# Fitting a minibinder to a DUF86 protein

A surface of oily side chains bordered by charged ones sets a binder two tasks: cover the nonpolar part, and avoid stranding a charge away from water. That is the problem posed by this mostly helical site on a DUF86 domain-containing protein from candidate division MSBL1.

Target sequence: MEQRISDINEWIKGIAKDRFIENEKTKLAVYKAFQELVEAATDICAMHTADKDRSVGDDYENIERASGDLFSKNLESNLKQANGLRNRLVHEYNGLRDEIAYTGLKDLLPELEEFKEDVSD

The binder has 68 residues in three helices and starts as: SRERERLSEAFETGSAAFALLRESEDEELARLALRVIEILADVADDDGERRFWRRLAERFRELVEERR

Every structure and outcome here is a computed prediction, untested by experiment. All substitutions are in the binder, and each mutant is built from and compared with the current lead, the best design so far.

## 1. R35→Q

Binder R35, in helix 2, rests against target N78. Is R35→Q positive, negative or null for affinity?

Strongly negative, by prediction. The mutant finds no reliable placement on the target, a loss that the old contact does not explain. R35 stays.

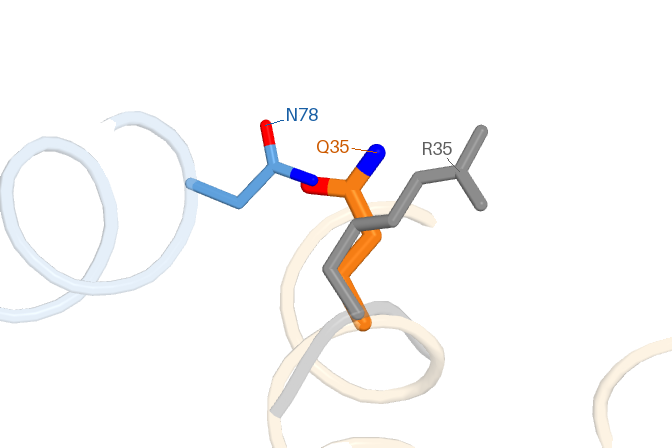
R35→Q near target N78, with the old side chain gray, the new one orange and target residues blue. Here and below, any dashes link polar atoms that lie close in one sampled model; only those that persist from model to model count as bonds in the text.

## 2. R22→Y

Binder R22, in helix 1, has no steady partner on the target. Would R22→Y loosen the grip?

Yes, the predicted grip loosens, so R22 stays. Tyrosine finds no steady partner either. Elsewhere, binder I37 and V43 lose nonpolar contacts, R6 gains contacts, and E3 approaches the like charge of target D51. The cost may be indirect.

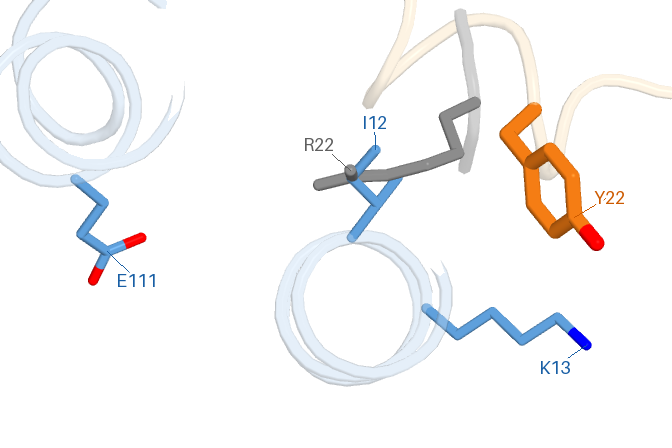
R22→Y with target I12, K13 and E111.

## 3. E3→F

Binder E3, early in helix 1, also lacks a lasting contact. Is E3→F worth making?

Probably, yes: a gain in binding is predicted, and this mutant becomes the current lead. F3 lies against target I44, M47, H48 and L70, while binder R2 gains a salt bridge to target D51. The ring likely helps by covering a nonpolar patch, and removing an acid near that aspartate may help too.

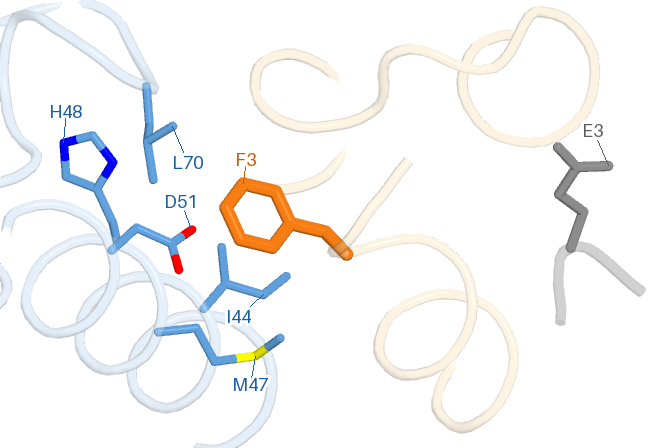
E3→F with target I44, M47, H48, D51 and L70, the old binder overlaid on the new pose.

## 4. R6→Y/R35→Y/V36→A/R51→K

Binder R6 forms a salt bridge with target D43. In helix 2, R35 meets target L75 and N78, and V36 covers target L37 and V38. Binder R51 grazes target V119 and D121. With R6→Y/R35→Y/V36→A/R51→K, is binding stronger or weaker?

Much weaker, in the prediction, and the set is dropped. No dependable complex emerges. Losing the salt bridge and shrinking the valine are plausible causes, though neither is isolated.

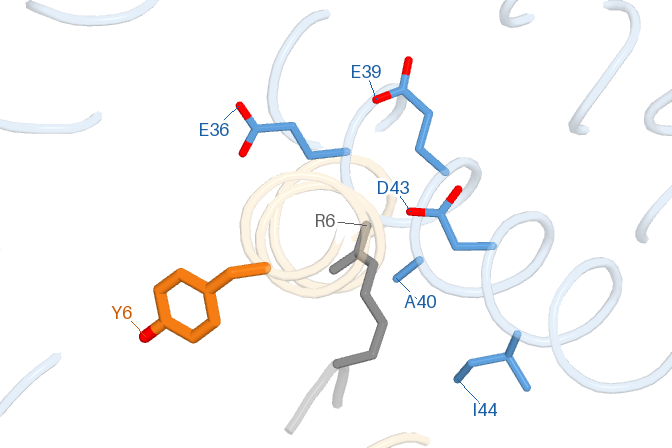
R6→Y overlaid on the earlier pose, near target A40, D43 and I44.

## 5. L21→K/S24→Q/L29→K/F52→Y

Binder L21 and, lightly, loop residue S24 touch target V30. L29 in helix 2 covers target V30, Y31 and F34, and F52 in helix 3 meets target F115 and V119. How would you rate L21→K/S24→Q/L29→K/F52→Y for affinity?

Sharply negative, as computed, so the current lead stands. The binder has no convincing position, perhaps because lysines bring charge onto a nonpolar surface.

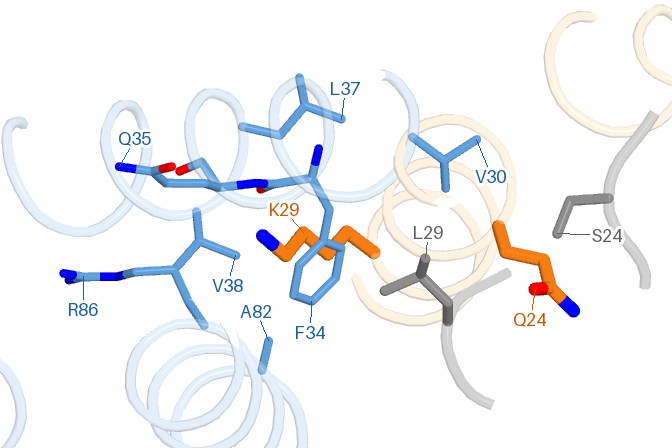
L29→K and S24→Q overlaid on the earlier pose, near target V30, F34 and R86.

## 6. F52→Y

Binder F52 lies against target F115 and V119. Would F52→Y alone cost any grip?

No, the modelled grip stays about the same, and F52 is retained. Tyrosine keeps target V119 and trades F115 for S120. The added hydroxyl seems tolerable, which points to the previous mutant's other substitutions, or their combination.

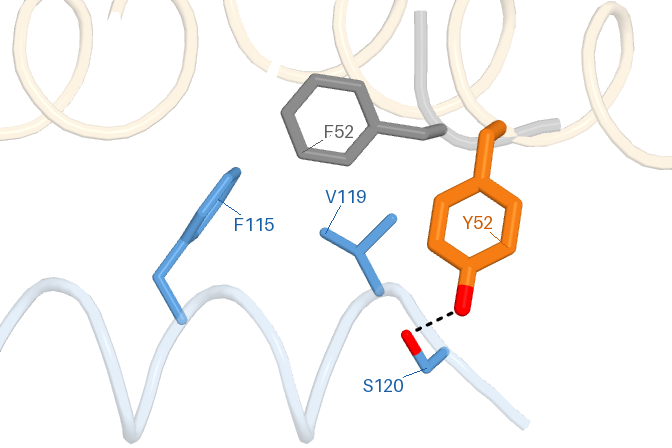
F52→Y with target F115, V119 and S120.

## 7. E12→H

Binder E12, in helix 1, forms a salt bridge with target K116 but sits near the like charge of target E113. Is E12→H worthwhile?

Probably not; binding is predicted to fall, and E12 stays. Histidine touches target L109 and hydrogen-bonds to target E113, but these contacts apparently fail to repay the lost salt bridge.

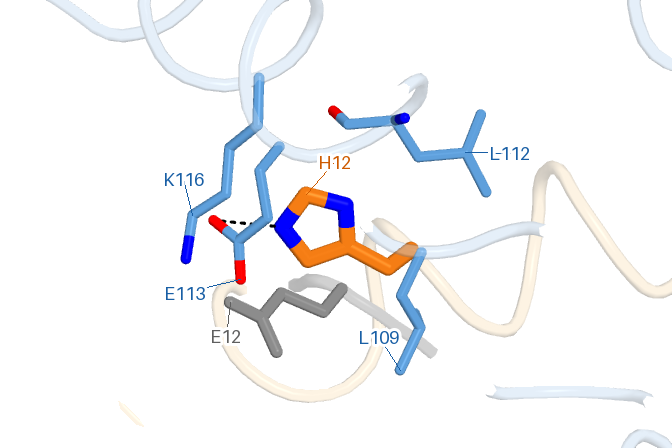
E12→H with target L109, L112, E113 and K116.

## 8. R35→T

Binder R35 leans on target L75 and N78. Does R35→T make binding stronger or weaker?

Neither; it is predicted to be about equal, and R35 remains. Threonine touches the same target residues, so the position seems to need neither arginine's length nor its charge. Why glutamine fares so badly stays unexplained.

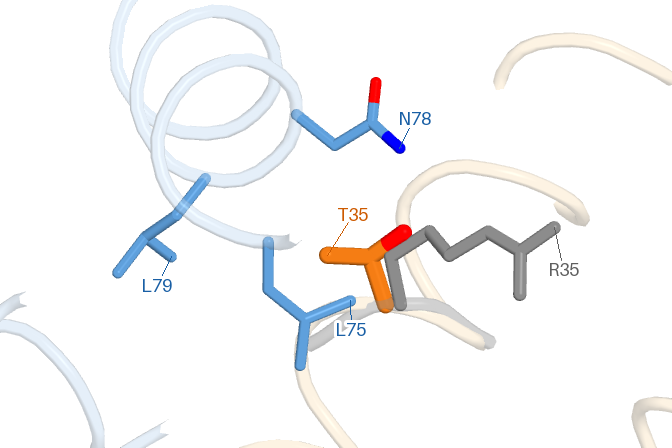
R35→T with target L75, N78 and L79.

## 9. E12→L/R35→M/L56→K/R59→F

Binder E12 pairs with target K116, and binder R35 touches target L75 and N78. In helix 3, L56 and R59 both contact target F115. Is E12→L/R35→M/L56→K/R59→F positive, negative or null?

Heavily negative for predicted affinity, so none is kept. No trustworthy arrangement forms. The broken salt bridge and a new charge against target F115 could both contribute.

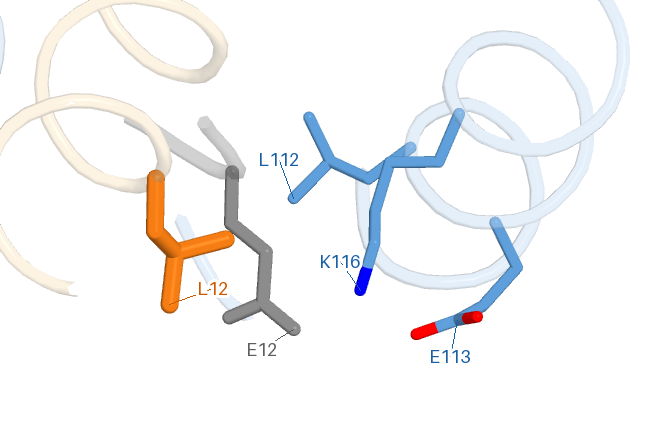
E12→L overlaid on the earlier pose, near target L112, E113 and K116.

## 10. R2→Q/F3→L/L32→E/D42→N

Binder R2 pairs with target D51, and binder F3 covers the patch around target M47. In helix 2, L32 sits among target F34, Q81, A82 and L85, while D42 hydrogen-bonds to the backbone of target S72. Would R2→Q/F3→L/L32→E/D42→N loosen the hold?

Yes, the predicted hold loosens greatly, and the set is discarded. The binder cannot be placed with confidence. Burying glutamate in a largely nonpolar spot is one suspect, along with the lost salt bridge and ring.

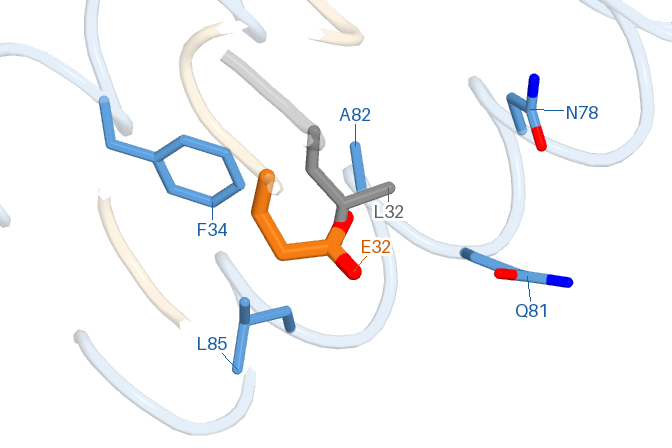
L32→E with target F34, N78, Q81, A82 and L85.

## 11. D42→S

Besides bonding to the backbone of target S72, binder D42 rests on target F71. Is D42→S worth it?

Not for binding; little change is expected, and D42 stays. Serine only brushes target L70 and F71. The lost hydrogen bond may be worth little because water can replace it.

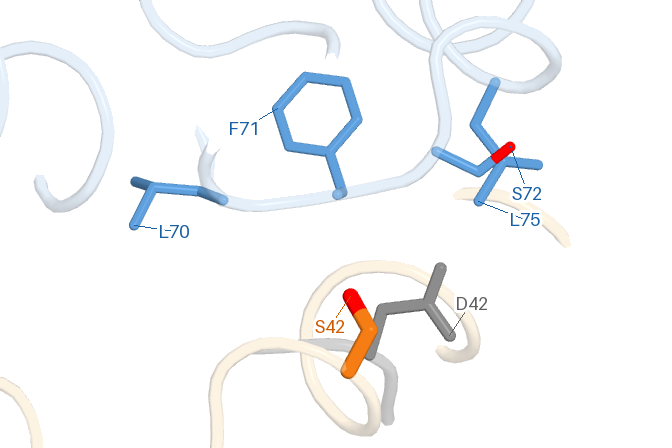
D42→S with target L70, F71, S72 and L75.

## 12. L21→H

Binder L21, late in helix 1, contacts target V30. Which word fits binding after L21→H, stronger or weaker?

Neither; the prediction is about level, and L21 is kept. Histidine hardly reaches target V30, suggesting that this leucine's contact is peripheral.

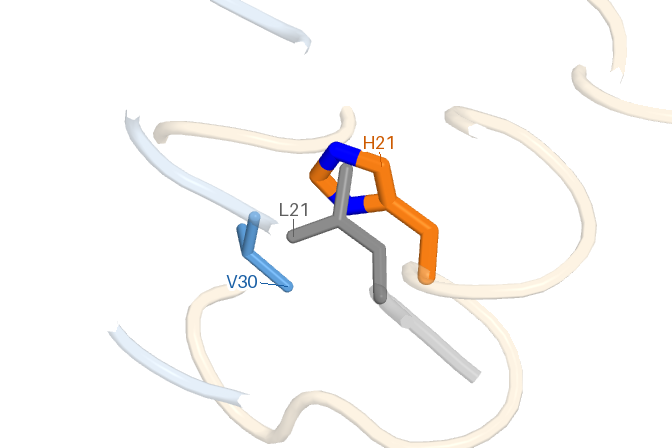
L21→H beside target V30.

## 13. V43→F

Binder V43, in helix 2, touches target I44 and L70. How does V43→F rate for affinity?

Null, most likely, going by the prediction, so V43 remains. The ring keeps both partners and adds target A41 and F71. There appears to be room for it, but the contacts do not explain why wider coverage brings no gain.

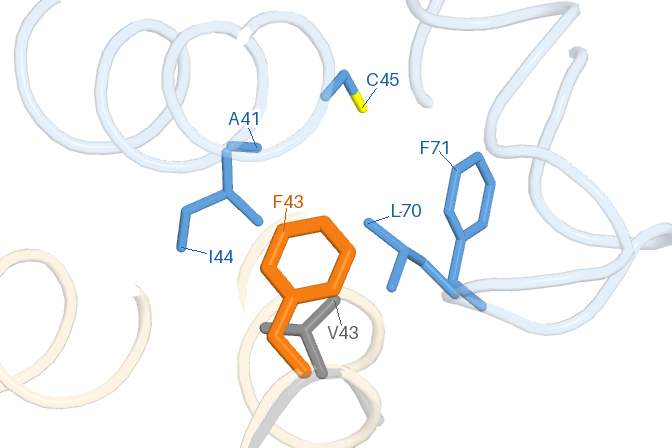
V43→F with target A41, I44, C45, L70 and F71.

## 14. T13→A/A17→L/R35→G/D42→Q

In helix 1, T13 hydrogen-bonds to target E36 and touches target A33 and L37, which binder A17 only skims. Binder R35 meets target L75 and N78, and binder D42 meets target F71 and S72. Would T13→A/A17→L/R35→G/D42→Q lose grip?

No, the computed grip tightens, and this mutant becomes the current lead. L17 reaches target V30, A33 and F34, while Q42 keeps the backbone bond to target S72 and adds another hydrogen bond to that residue. Binder A13 gives up its hydrogen bond, and G35 scarcely touches the target. Fuller nonpolar packing and glutamine's longer reach may outweigh those losses, but no single substitution can take the credit.

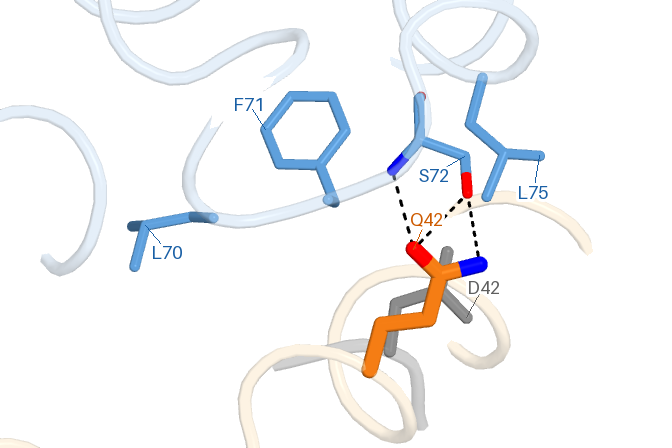
D42→Q with target L70, F71, S72 and L75.

## 15. R6→Y/E23→L/Q42→N/R55→H

Binder R6 pairs with target D43, and binder E23 has no steady contact. Binder Q42 bonds to target S72, and R55 in helix 3 to the backbone of target D118. Is R6→Y/E23→L/Q42→N/R55→H worth making?

Probably not; weaker binding is predicted, and the current lead stands. Y6 touches target D43, I44 and M47 without a salt bridge, binder N42 and H55 lose the hydrogen bonds, and L23 finds no partner. Together, the lost polar links probably account for the decline.

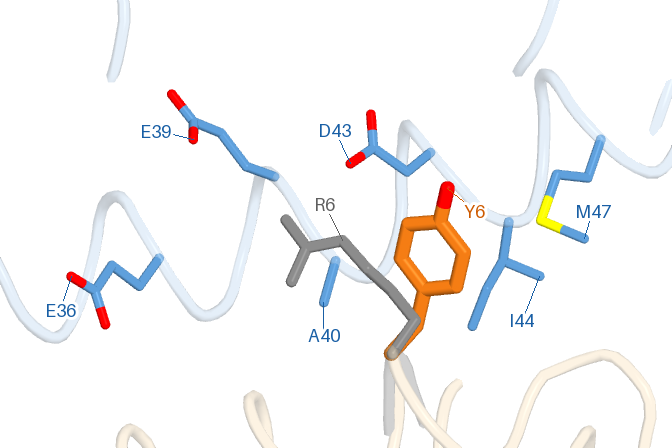
R6→Y with target A40, D43, I44 and M47.

## 16. L32→P

Binder L32 nestles among target F34, Q81, A82 and L85, and its backbone hydrogen-bonds to target N78. Is binding stronger or weaker with L32→P?

Neither, as modelled, and L32 stays. Proline still touches target F34 and L85, while binder L29 picks up target L89. Proline often strains a helix, but keeping this contact nonpolar may be enough here.

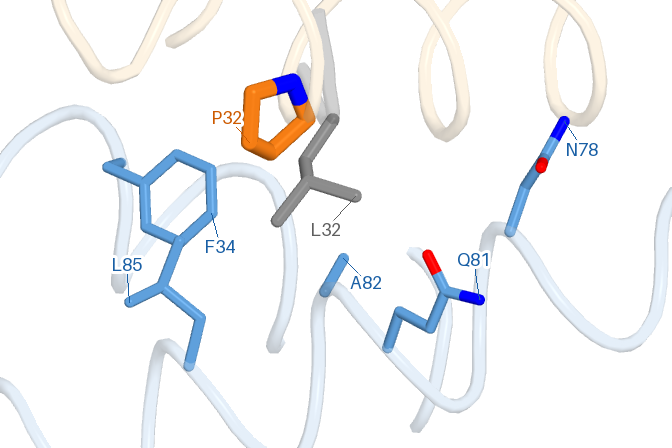
L32→P with target F34, N78, Q81, A82 and L85.

## 17. F11→I

Binder F11, in helix 1, lies on target V119. Is F11→I positive, negative or null?

Null for predicted affinity, so F11 remains. Isoleucine makes no steady contact, which suggests that the ring contributes little.

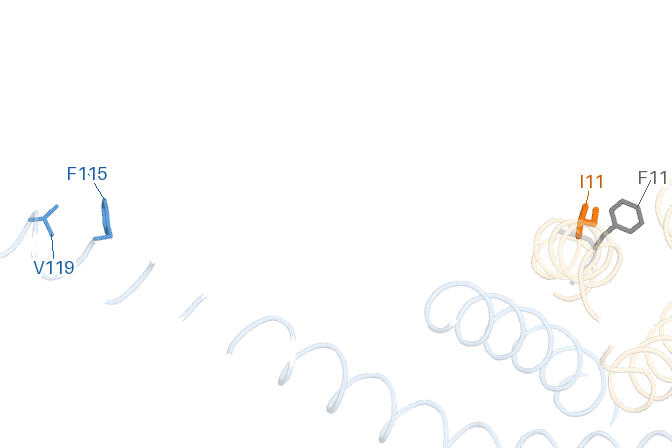
F11→I with target F115 and V119.

## 18. I37→V

Binder I37, in helix 2, meets target L37. Would I37→V weaken the grip?

No, the expected grip is about the same, and I37 is retained. Valine still reaches target L37, so isoleucine's extra carbon seems dispensable.

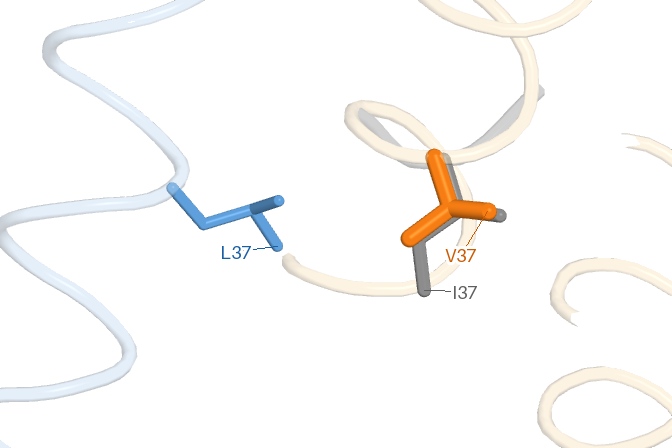
I37→V beside target L37.

## What this target wants

The best design is mutant 14, which carries E3→F/T13→A/A17→L/R35→G/D42→Q and is predicted to bind far better than the start.

Its sequence: SRFRERLSEAFEAGSALFALLRESEDEELARLALGVIEILAQVADDDGERRFWRRLAERFRELVEERR

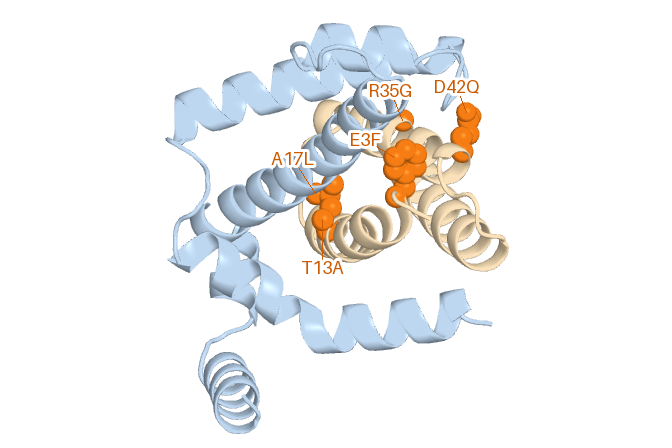
The final complex, with the target pale blue, the binder pale orange and side chains that differ from the start as orange spheres.

The predictions favor a broad nonpolar face. In binder helix 2, L29, L32 and A33 surround target F34, V36 and I37 cover target L37, and I39, L40 and V43 extend the face toward target F71, A41 and I44. Phenylalanine at binder position 3, over target I44, M47 and L70, gives the only gain traced to a single substitution. Leucine at 17 and glutamine at 42 are favored as part of a group.

Around that face, the predictions favor complementary charges: binder R2, R6, E12 and R22 opposite target D51, D43, K116 and E111, respectively. In helix 3, R55 bonds to the target backbone and L56 covers target F115. Binder positions 11, 21, 32, 37, 42, 43 and 52 each tolerate a single substitution without gain, while 35 is erratic, accepting threonine but not glutamine.

The modelled results argue against replacing binder E12 with histidine or R22 with tyrosine. Less directly, since the evidence comes from combined substitutions, they argue against removing several polar links at once or putting charges at the nonpolar binder positions 29, 32 and 56.